A binder at this site on GroES, the bacterial co-chaperonin, faces a mixed chemical problem. Hydrophobic side chains lie among lysines and carboxylates on strands and loops, and covering the former risks stripping water from the latter. Every structure here is computed, and each verdict on binding comes from assessing a predicted interface, not from measurement.

The target sequence is: MKFKPLADRILGKIEEQEQKTESGIIIPDTAKEKPQKAKVEAVGGDVEHVKVGDLVLFAKYSGTELKLNDQDYIILKEDDVLGIFE

The starting antibody Fv is: VH: EVQLVQSGAEVKKPGESLKISCKGSGYSFTLHWIGWVRQMPGKGLEWMGIILPLKSSSRYSPSFQGQVTISADKSITTAYLQWSSLKASDTAMYYCARGPSVLSQEDFGLWGQGTLVTVSS VL: DIVMTQTPLSSPVTLGQPASISCRSSQSLKGVLYDNLLSWLQQRPGQPPRLLIYEASNRASGVPDRFSGSGAGTDFTLKISRVEAEDVGVYYCMQDLRLPLTFGGGTKVEIK

Folding the sequences together gives this model.
């Protein structure tokens, strides 16, 4: 069942922003402040700098989307990672 | 003020080279995709390609791959669209547009004023 | 690549009456990371395109509430509840889910 990325690829779980204002009516923020982030769950053998558990930033149009067990993932090359949140 | 300002209209002959510009100001230029759009006289809009200046990563629509070069100069916050040899069929209005950033999901909401390129014998 | 098909090609409308424009995509515009990535643009005569609607149904800043977008998946609609003289122009749908980015063919709205 579990996915193992090859080469310089990483498997990241999509970090979705859930914004619920309690005043109830207000829909999750329609502002576009939604950086594309993924939590790294697995790394390929050639990955040098990204580690499992890292939260990484990537650009739109990068990577390949994947759904596993009803959860949203992305496969990225390490070179497509723009940075790691610390 | 946040804006995209394009270079002025061009009148050219077939076979000449041309490089037109799109200067972004008032925002973090390197963090947003910039796209180029062609509009031939009396016709609709066509995506030519996009670039993310941070990585100098350009992607082209298939009809334009090999036909133009999209580039950016981060030091002067300017994107470029370039032909090595113009054809009469390149006569069109060209727009640049700012796309999503690495920090936000906002789609192509900021557009340049357009650059009219006329190529005639 | 994702083909965007707009109908009608031309929509002559009596001032003050509604207009409705359809956009159909050859593939679903709902992605894992994104909701329906369909935008509507307005191009008034002699002007650059202007973003009206993003993500199928959200009005961009400064866009009057007579403009509304709806739809999901492959079928999308732009509605103008009461057409005004300033609404004359060509309207385009656009997807930015998948490269290459693509536009619909455009719908000309004019006052009859």

Numbering is sequential along each chain. Binder residues are marked VH or VL, and unmarked residues belong to GroES.

## Variant 1

VH W33F shrinks a CDR-H1 ring that rests on Y61, and VL V32I enlarges a CDR-L1 side chain lying against E65 and D72. The modelled interface improves, making this the current lead. The phenylalanine reaches A59 and K60 as well as Y61, and the isoleucine adds I14. Together, these broader contacts seem to outweigh a lost backbone hydrogen bond between VH Q105 and K32.

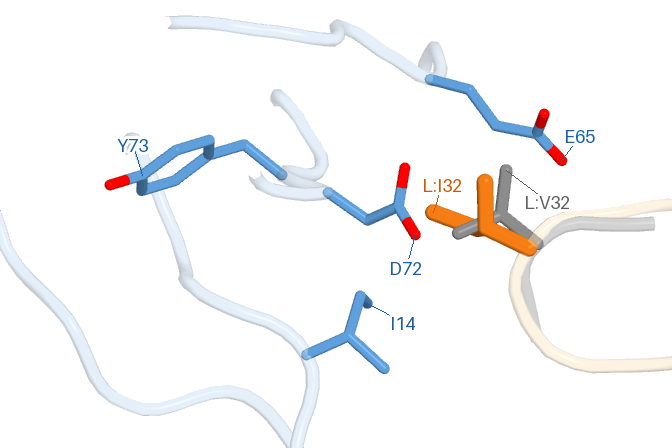
VL V32I beside I14, E65 and D72, with the old side chain gray, the new one orange and target residues blue. Dashes in these pictures mark polar contacts in a single prediction; only those that persist from model to model count as bonds in the text.

## Variant 2

VH E106D alters a residue with no steady contact, VL L37D one that grazes K60, and VL D96E one that salt-bridges K60 and hydrogen-bonds to K60 and Y61. Predicted binding is stronger, and all three are carried forward. VL D37 takes over the salt bridge, while VL E96 holds K60 and Y61 through its backbone. A carboxylate probably suits the lysine's surroundings better than leucine, though no substitution is tested alone.

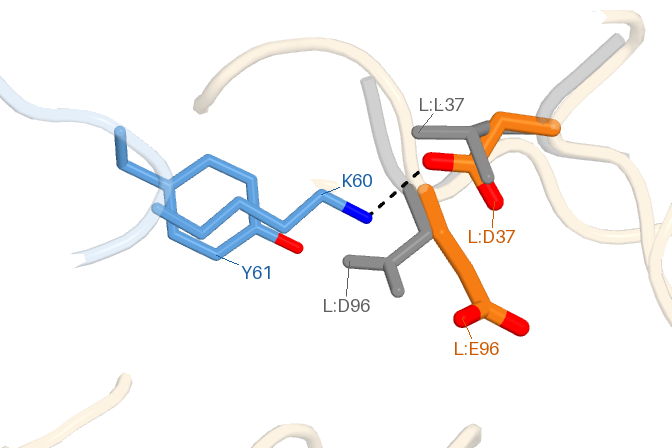
VL D96E and VL L37D with K60 and Y61.

## Variant 3

VH P100F replaces a proline against K60. In CDR-L1, VL I32Y changes a contact with I14, E65 and D72, and VL L33M one with I14 and Q36. Predicted affinity is much lower. The phenylalanine adds Y61, but the tyrosine keeps only E65 and the methionine finds no steady partner. Uncovering I14 may be part of the cost.

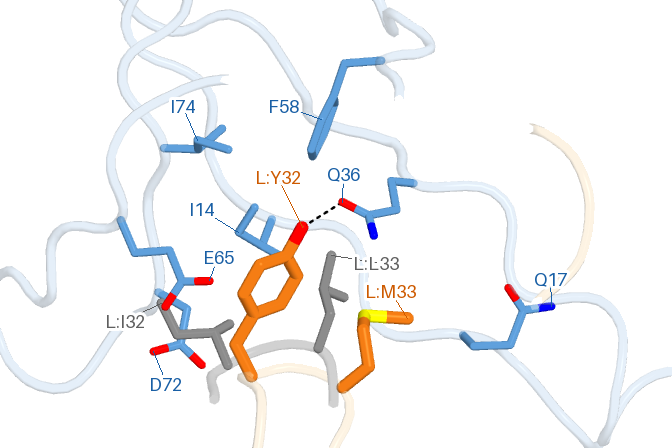
VL I32Y and VL L33M near I14, Q36, E65 and D72.

## Variant 4

VH F33R puts a charge against A59, K60 and Y61, VL L33D puts one against I14 and Q36, and VL E55R reverses one with no steady partner. This is a far poorer predicted binder. The antibody cannot be placed reliably, so there are no new contacts to interpret. Charging two hydrophobic contact residues is a plausible cause.

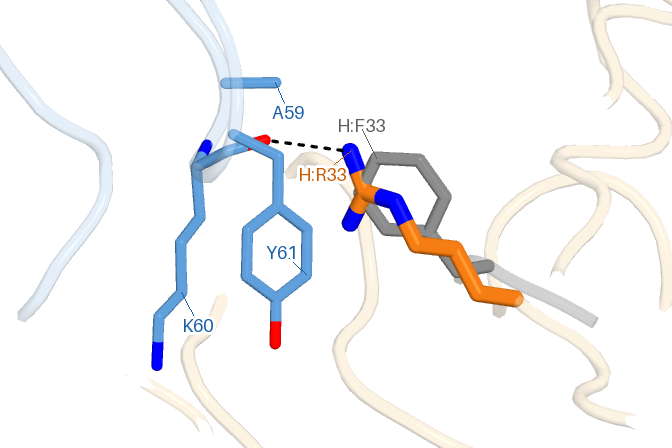
VH F33R with A59, K60 and Y61.

## Variant 5

Three leucines change: VH L52D at the edge of A59, VH L103V where CDR-H3 brushes E33, K34 and P35, and VL L101D against Y61. The modelled interface deteriorates sharply, leaving no trustworthy binding mode. I suspect the cost of burying aspartate beside the Y61 ring, but the others may contribute.

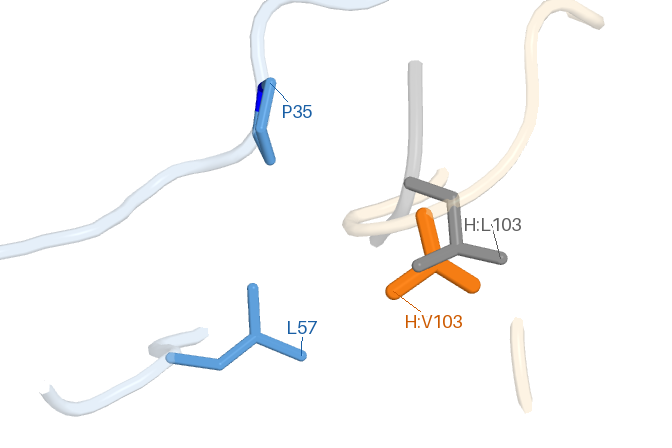
VH L103V with P35 and L57.

## Variant 6

VH I50L and VL L99K alter two side chains resting on Y61, while VL Y54L changes a framework residue with no steady contact. Predicted binding is much weaker. VH L50 still meets Y61, but VL K99 trades packing for a hydrogen bond to its backbone, perhaps a poor exchange for nonpolar cover.

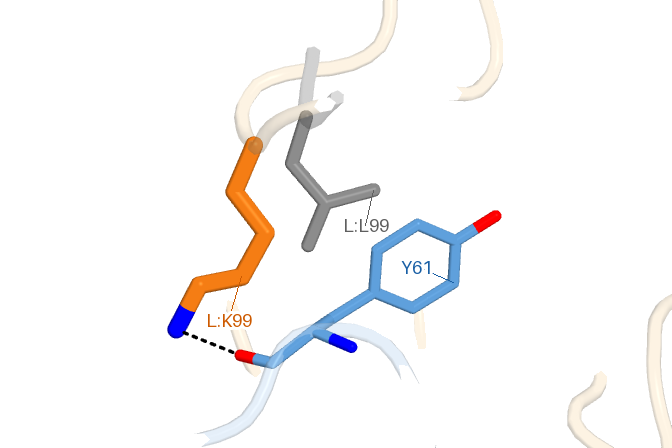
VL L99K beside Y61.

## Variant 7

VH H32Y and VH D107A replace residues that make no consistent contact with GroES. Predicted affinity is essentially unchanged, so variant 2 remains the current lead. Neither new side chain engages the target, which probably explains the indifference.

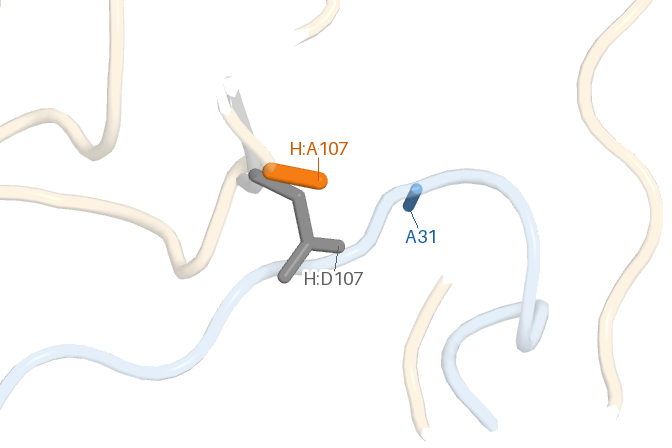
VH D107A with A31.

## Variant 8

VH F33E removes the ring lying across A59, K60 and Y61, and VH L103D replaces the leucine skimming E33 to P35. The result is a poorer predicted binder. The glutamate retains only Y61, and the aspartate just grazes E33. Both acids probably give up hydration without gaining a countercharge.

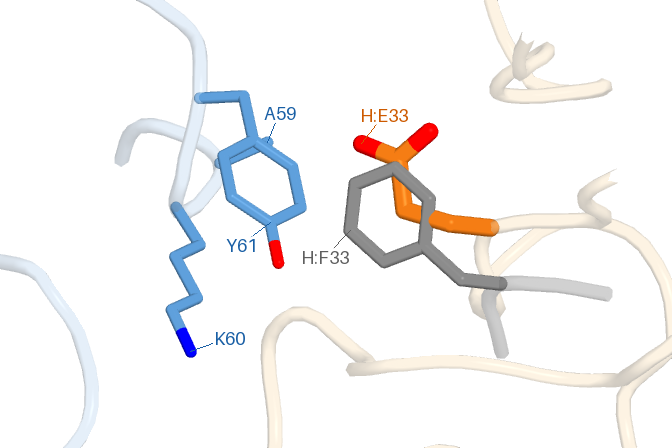
VH F33E with A59, K60 and Y61.

## Variant 9

VH F33V removes the same ring, and VL E96S shortens the residue whose backbone binds K60 and Y61. Predicted binding weakens. Serine preserves those hydrogen bonds, whereas valine scarcely reaches Y61, so lost aromatic packing is the likelier explanation.

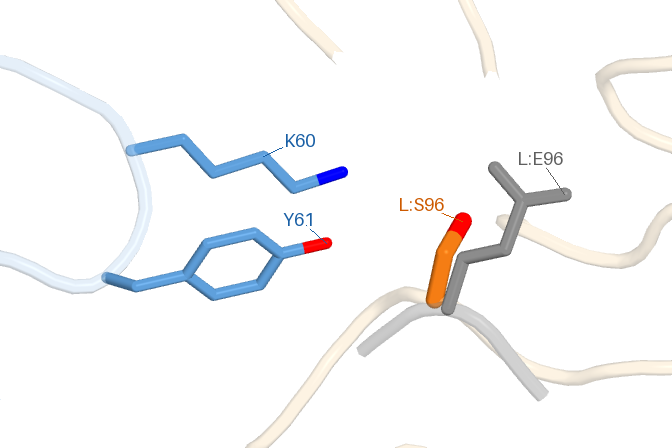
VL E96S with K60 and Y61.

## Variant 10

VH L54R replaces a CDR-H2 leucine resting on L82, and VL E96K reverses the charge beside K60 and Y61. The modelled interface deteriorates. The backbone bonds survive and VL E55 gains a salt bridge to K34, but the arginine hardly meets L82 and VH I50 leaves Y61. Reduced packing and positive charge near K60 could both matter.

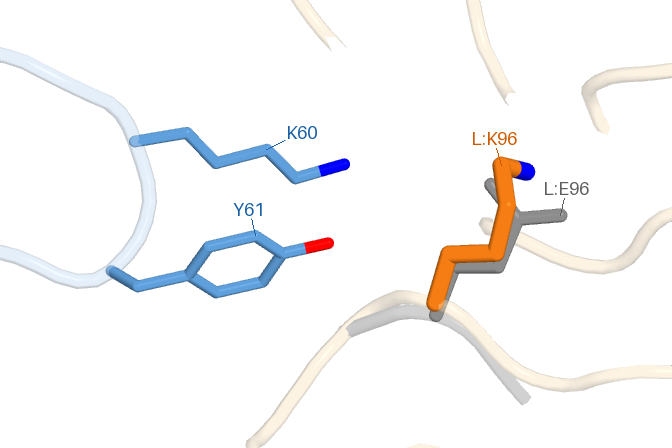
VL E96K with K60 and Y61.

## Variant 11

VH L52R and VH L103F enlarge leucines that lightly touch A59 and E33 to P35, respectively, while VH D106N neutralizes an acid with no steady contact. Predicted affinity falls steeply. The larger residues make only glancing contacts and the asparagine none that persists, while VH F33 loses its packing against A59 and VH K55 against L82. The added bulk may disturb how the loops sit.

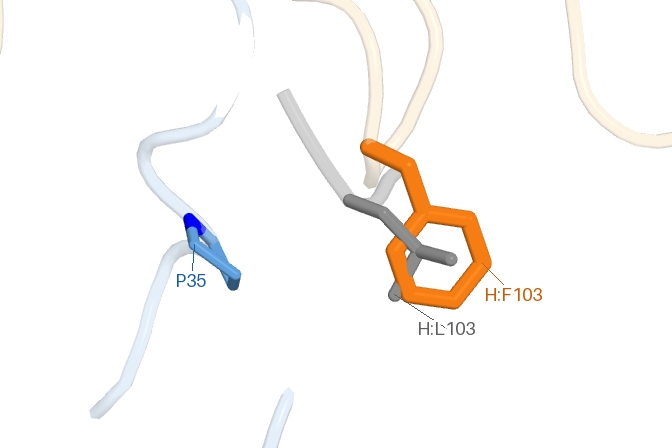
VH L103F with P35.

## Variant 12

VH S57E and VH D107A change residues without steady contacts. VL Y34K removes a tyrosine that hydrogen-bonds to Q36 and lies against Q36 and K60. This is a better predicted binder and becomes the current lead. VL K34 forms a salt bridge with D72, and VL D35 gains one with the target's K34. VL I32 leaves D72 for Q36 and F58, while VL L33 releases I14. The new charge pairs are the likeliest reason, since VH D107A had no evident effect in variant 7, but VH S57E cannot be excluded.

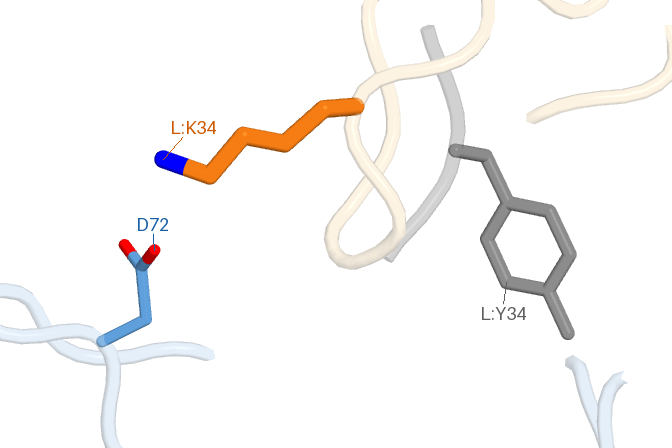
VL Y34K with D72, the old binder laid onto the new pose.

## Variant 13

VH L52V trims a marginal contact with A59, VH L103D changes a residue now bonded backbone to backbone with the target's K34, and VH S104T adds a branch against K32. Predicted binding is far weaker. The valine loses touch, the backbone bond disappears, and the threonine only skims the target loop. These substitutions may upset the alignment of CDR-H3 along that loop.

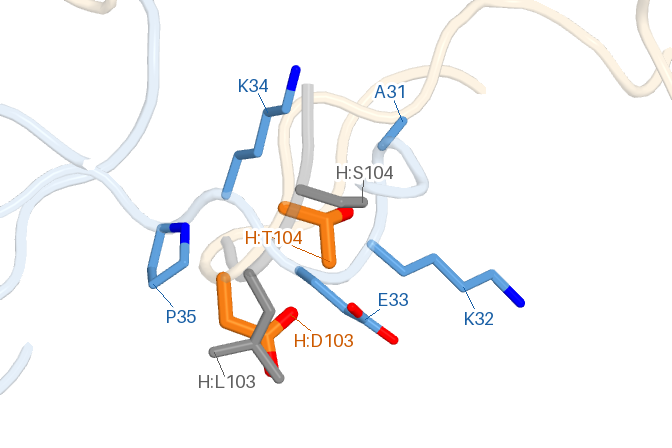
VH L103D and VH S104T with target residues A31 to P35.

## Variant 14

VH L54W enlarges a slight contact with L82, and VH P100W replaces the proline against K60 and Y61. VH Q105Y removes a glutamine that touches Q36 and hydrogen-bonds to the target backbone at K32 and K34. The modelled interface deteriorates badly. VH W54 settles on L82, but VH W100 lacks the Y61 contact, the tyrosine keeps only the K32 hydrogen bond, and VL E96 loses its bond to K60. Large rings appear to disrupt the polar contacts.

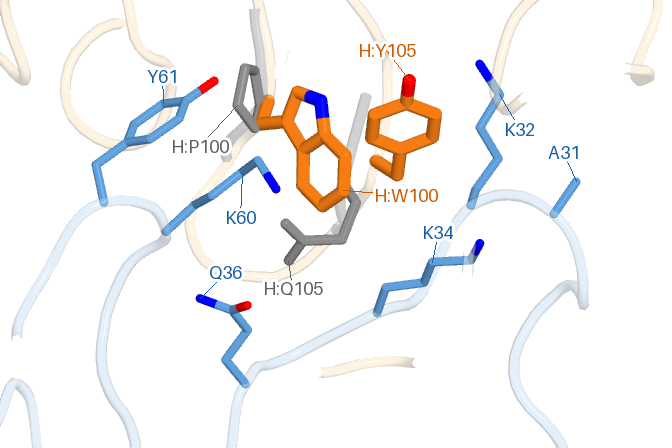
VH Q105Y and VH P100W with target K32, K34, Q36, K60 and Y61.

## Variant 15

VH D106Y replaces an acid that brushes K32, and VL I32Y an isoleucine nestled among I14, Q36, F58 and E65. Predicted affinity is lower. VH Y106 gains hydrogen bonds to the backbone of T30, K32 and E33, and VL Y32 gains one to Q36. However, packing on F58 and E65 goes, as does the salt bridge from VL K34 to D72, and these losses apparently count for more.

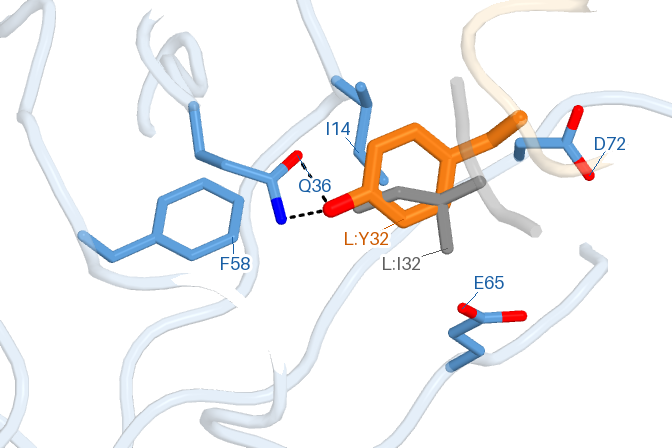
VL I32Y among I14, Q36, F58, E65 and D72.

## Variant 16

VH Q105D replaces the glutamine contacting target K32, K34 and Q36. VL I32V trims the contact with I14, Q36, F58 and E65, and VL A56V alters a residue with no steady partner. Predicted binding is weaker. The aspartate salt-bridges K60 but gives up the glutamine's hydrogen bonds, and VL V32 loses Q36 and F58. The salt bridges of VL K34 and VL D35 break, leaving VL K34 near the like-charged K60, which probably outweighs the new pair.

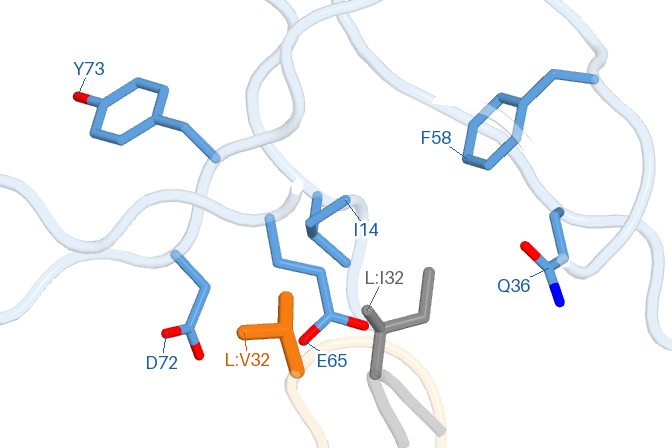
VL I32V among I14, Q36, F58, E65 and D72.

## What the predictions favor

The best design overall is variant 12: VH: EVQLVQSGAEVKKPGESLKISCKGSGYSFTLHFIGWVRQMPGKGLEWMGIILPLKSESRYSPSFQGQVTISADKSITTAYLQWSSLKASDTAMYYCARGPSVLSQDAFGLWGQGTLVTVSS VL: DIVMTQTPLSSPVTLGQPASISCRSSQSLKGILKDNDLSWLQQRPGQPPRLLIYEASNRASGVPDRFSGSGAGTDFTLKISRVEAEDVGVYYCMQELRLPLTFGGGTKVEIK

It carries VH W33F, S57E, E106D and D107A, with VL V32I, Y34K, L37D and D96E. Its predicted binding is far stronger than that of the starting antibody, although confidence in the modelled interface is only moderate.

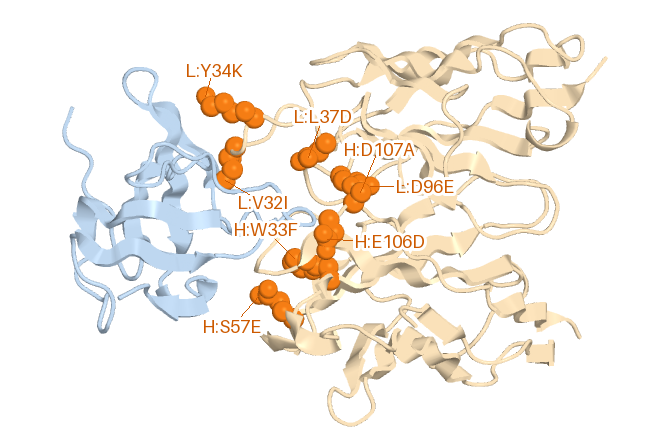
The final complex, with GroES pale blue, the binder pale orange and side chains that differ from the start as orange spheres.

Because substitutions come in groups, the preferences at single positions are inferences. The predictions favor a nonpolar enclosure for Y61, built from VH F33, I50 and P100 with VL L99 and L101. They also favor a medium aliphatic side chain at VL 32, where isoleucine covers I14 and F58, while VH K55 and V102 cover L82.

Around this packing, the modelled interface pairs its charges: VL D37 with K60, VL D35 and E55 with the target's K34, and lysine at VL 34 with D72. Leucine, serine and glutamine at VH 103 to 105 suit a CDR-H3 that hydrogen-bonds along the backbone of the target's K32 to K34 loop.

The predictions argue against charges in the Y61 enclosure, losing the ring at VH 33, replacing VH L103, and bulky aromatics at VH 100 or VL 32. An added hydrogen bond or salt bridge is not expected to help when it displaces the packing and charge pairs already in place.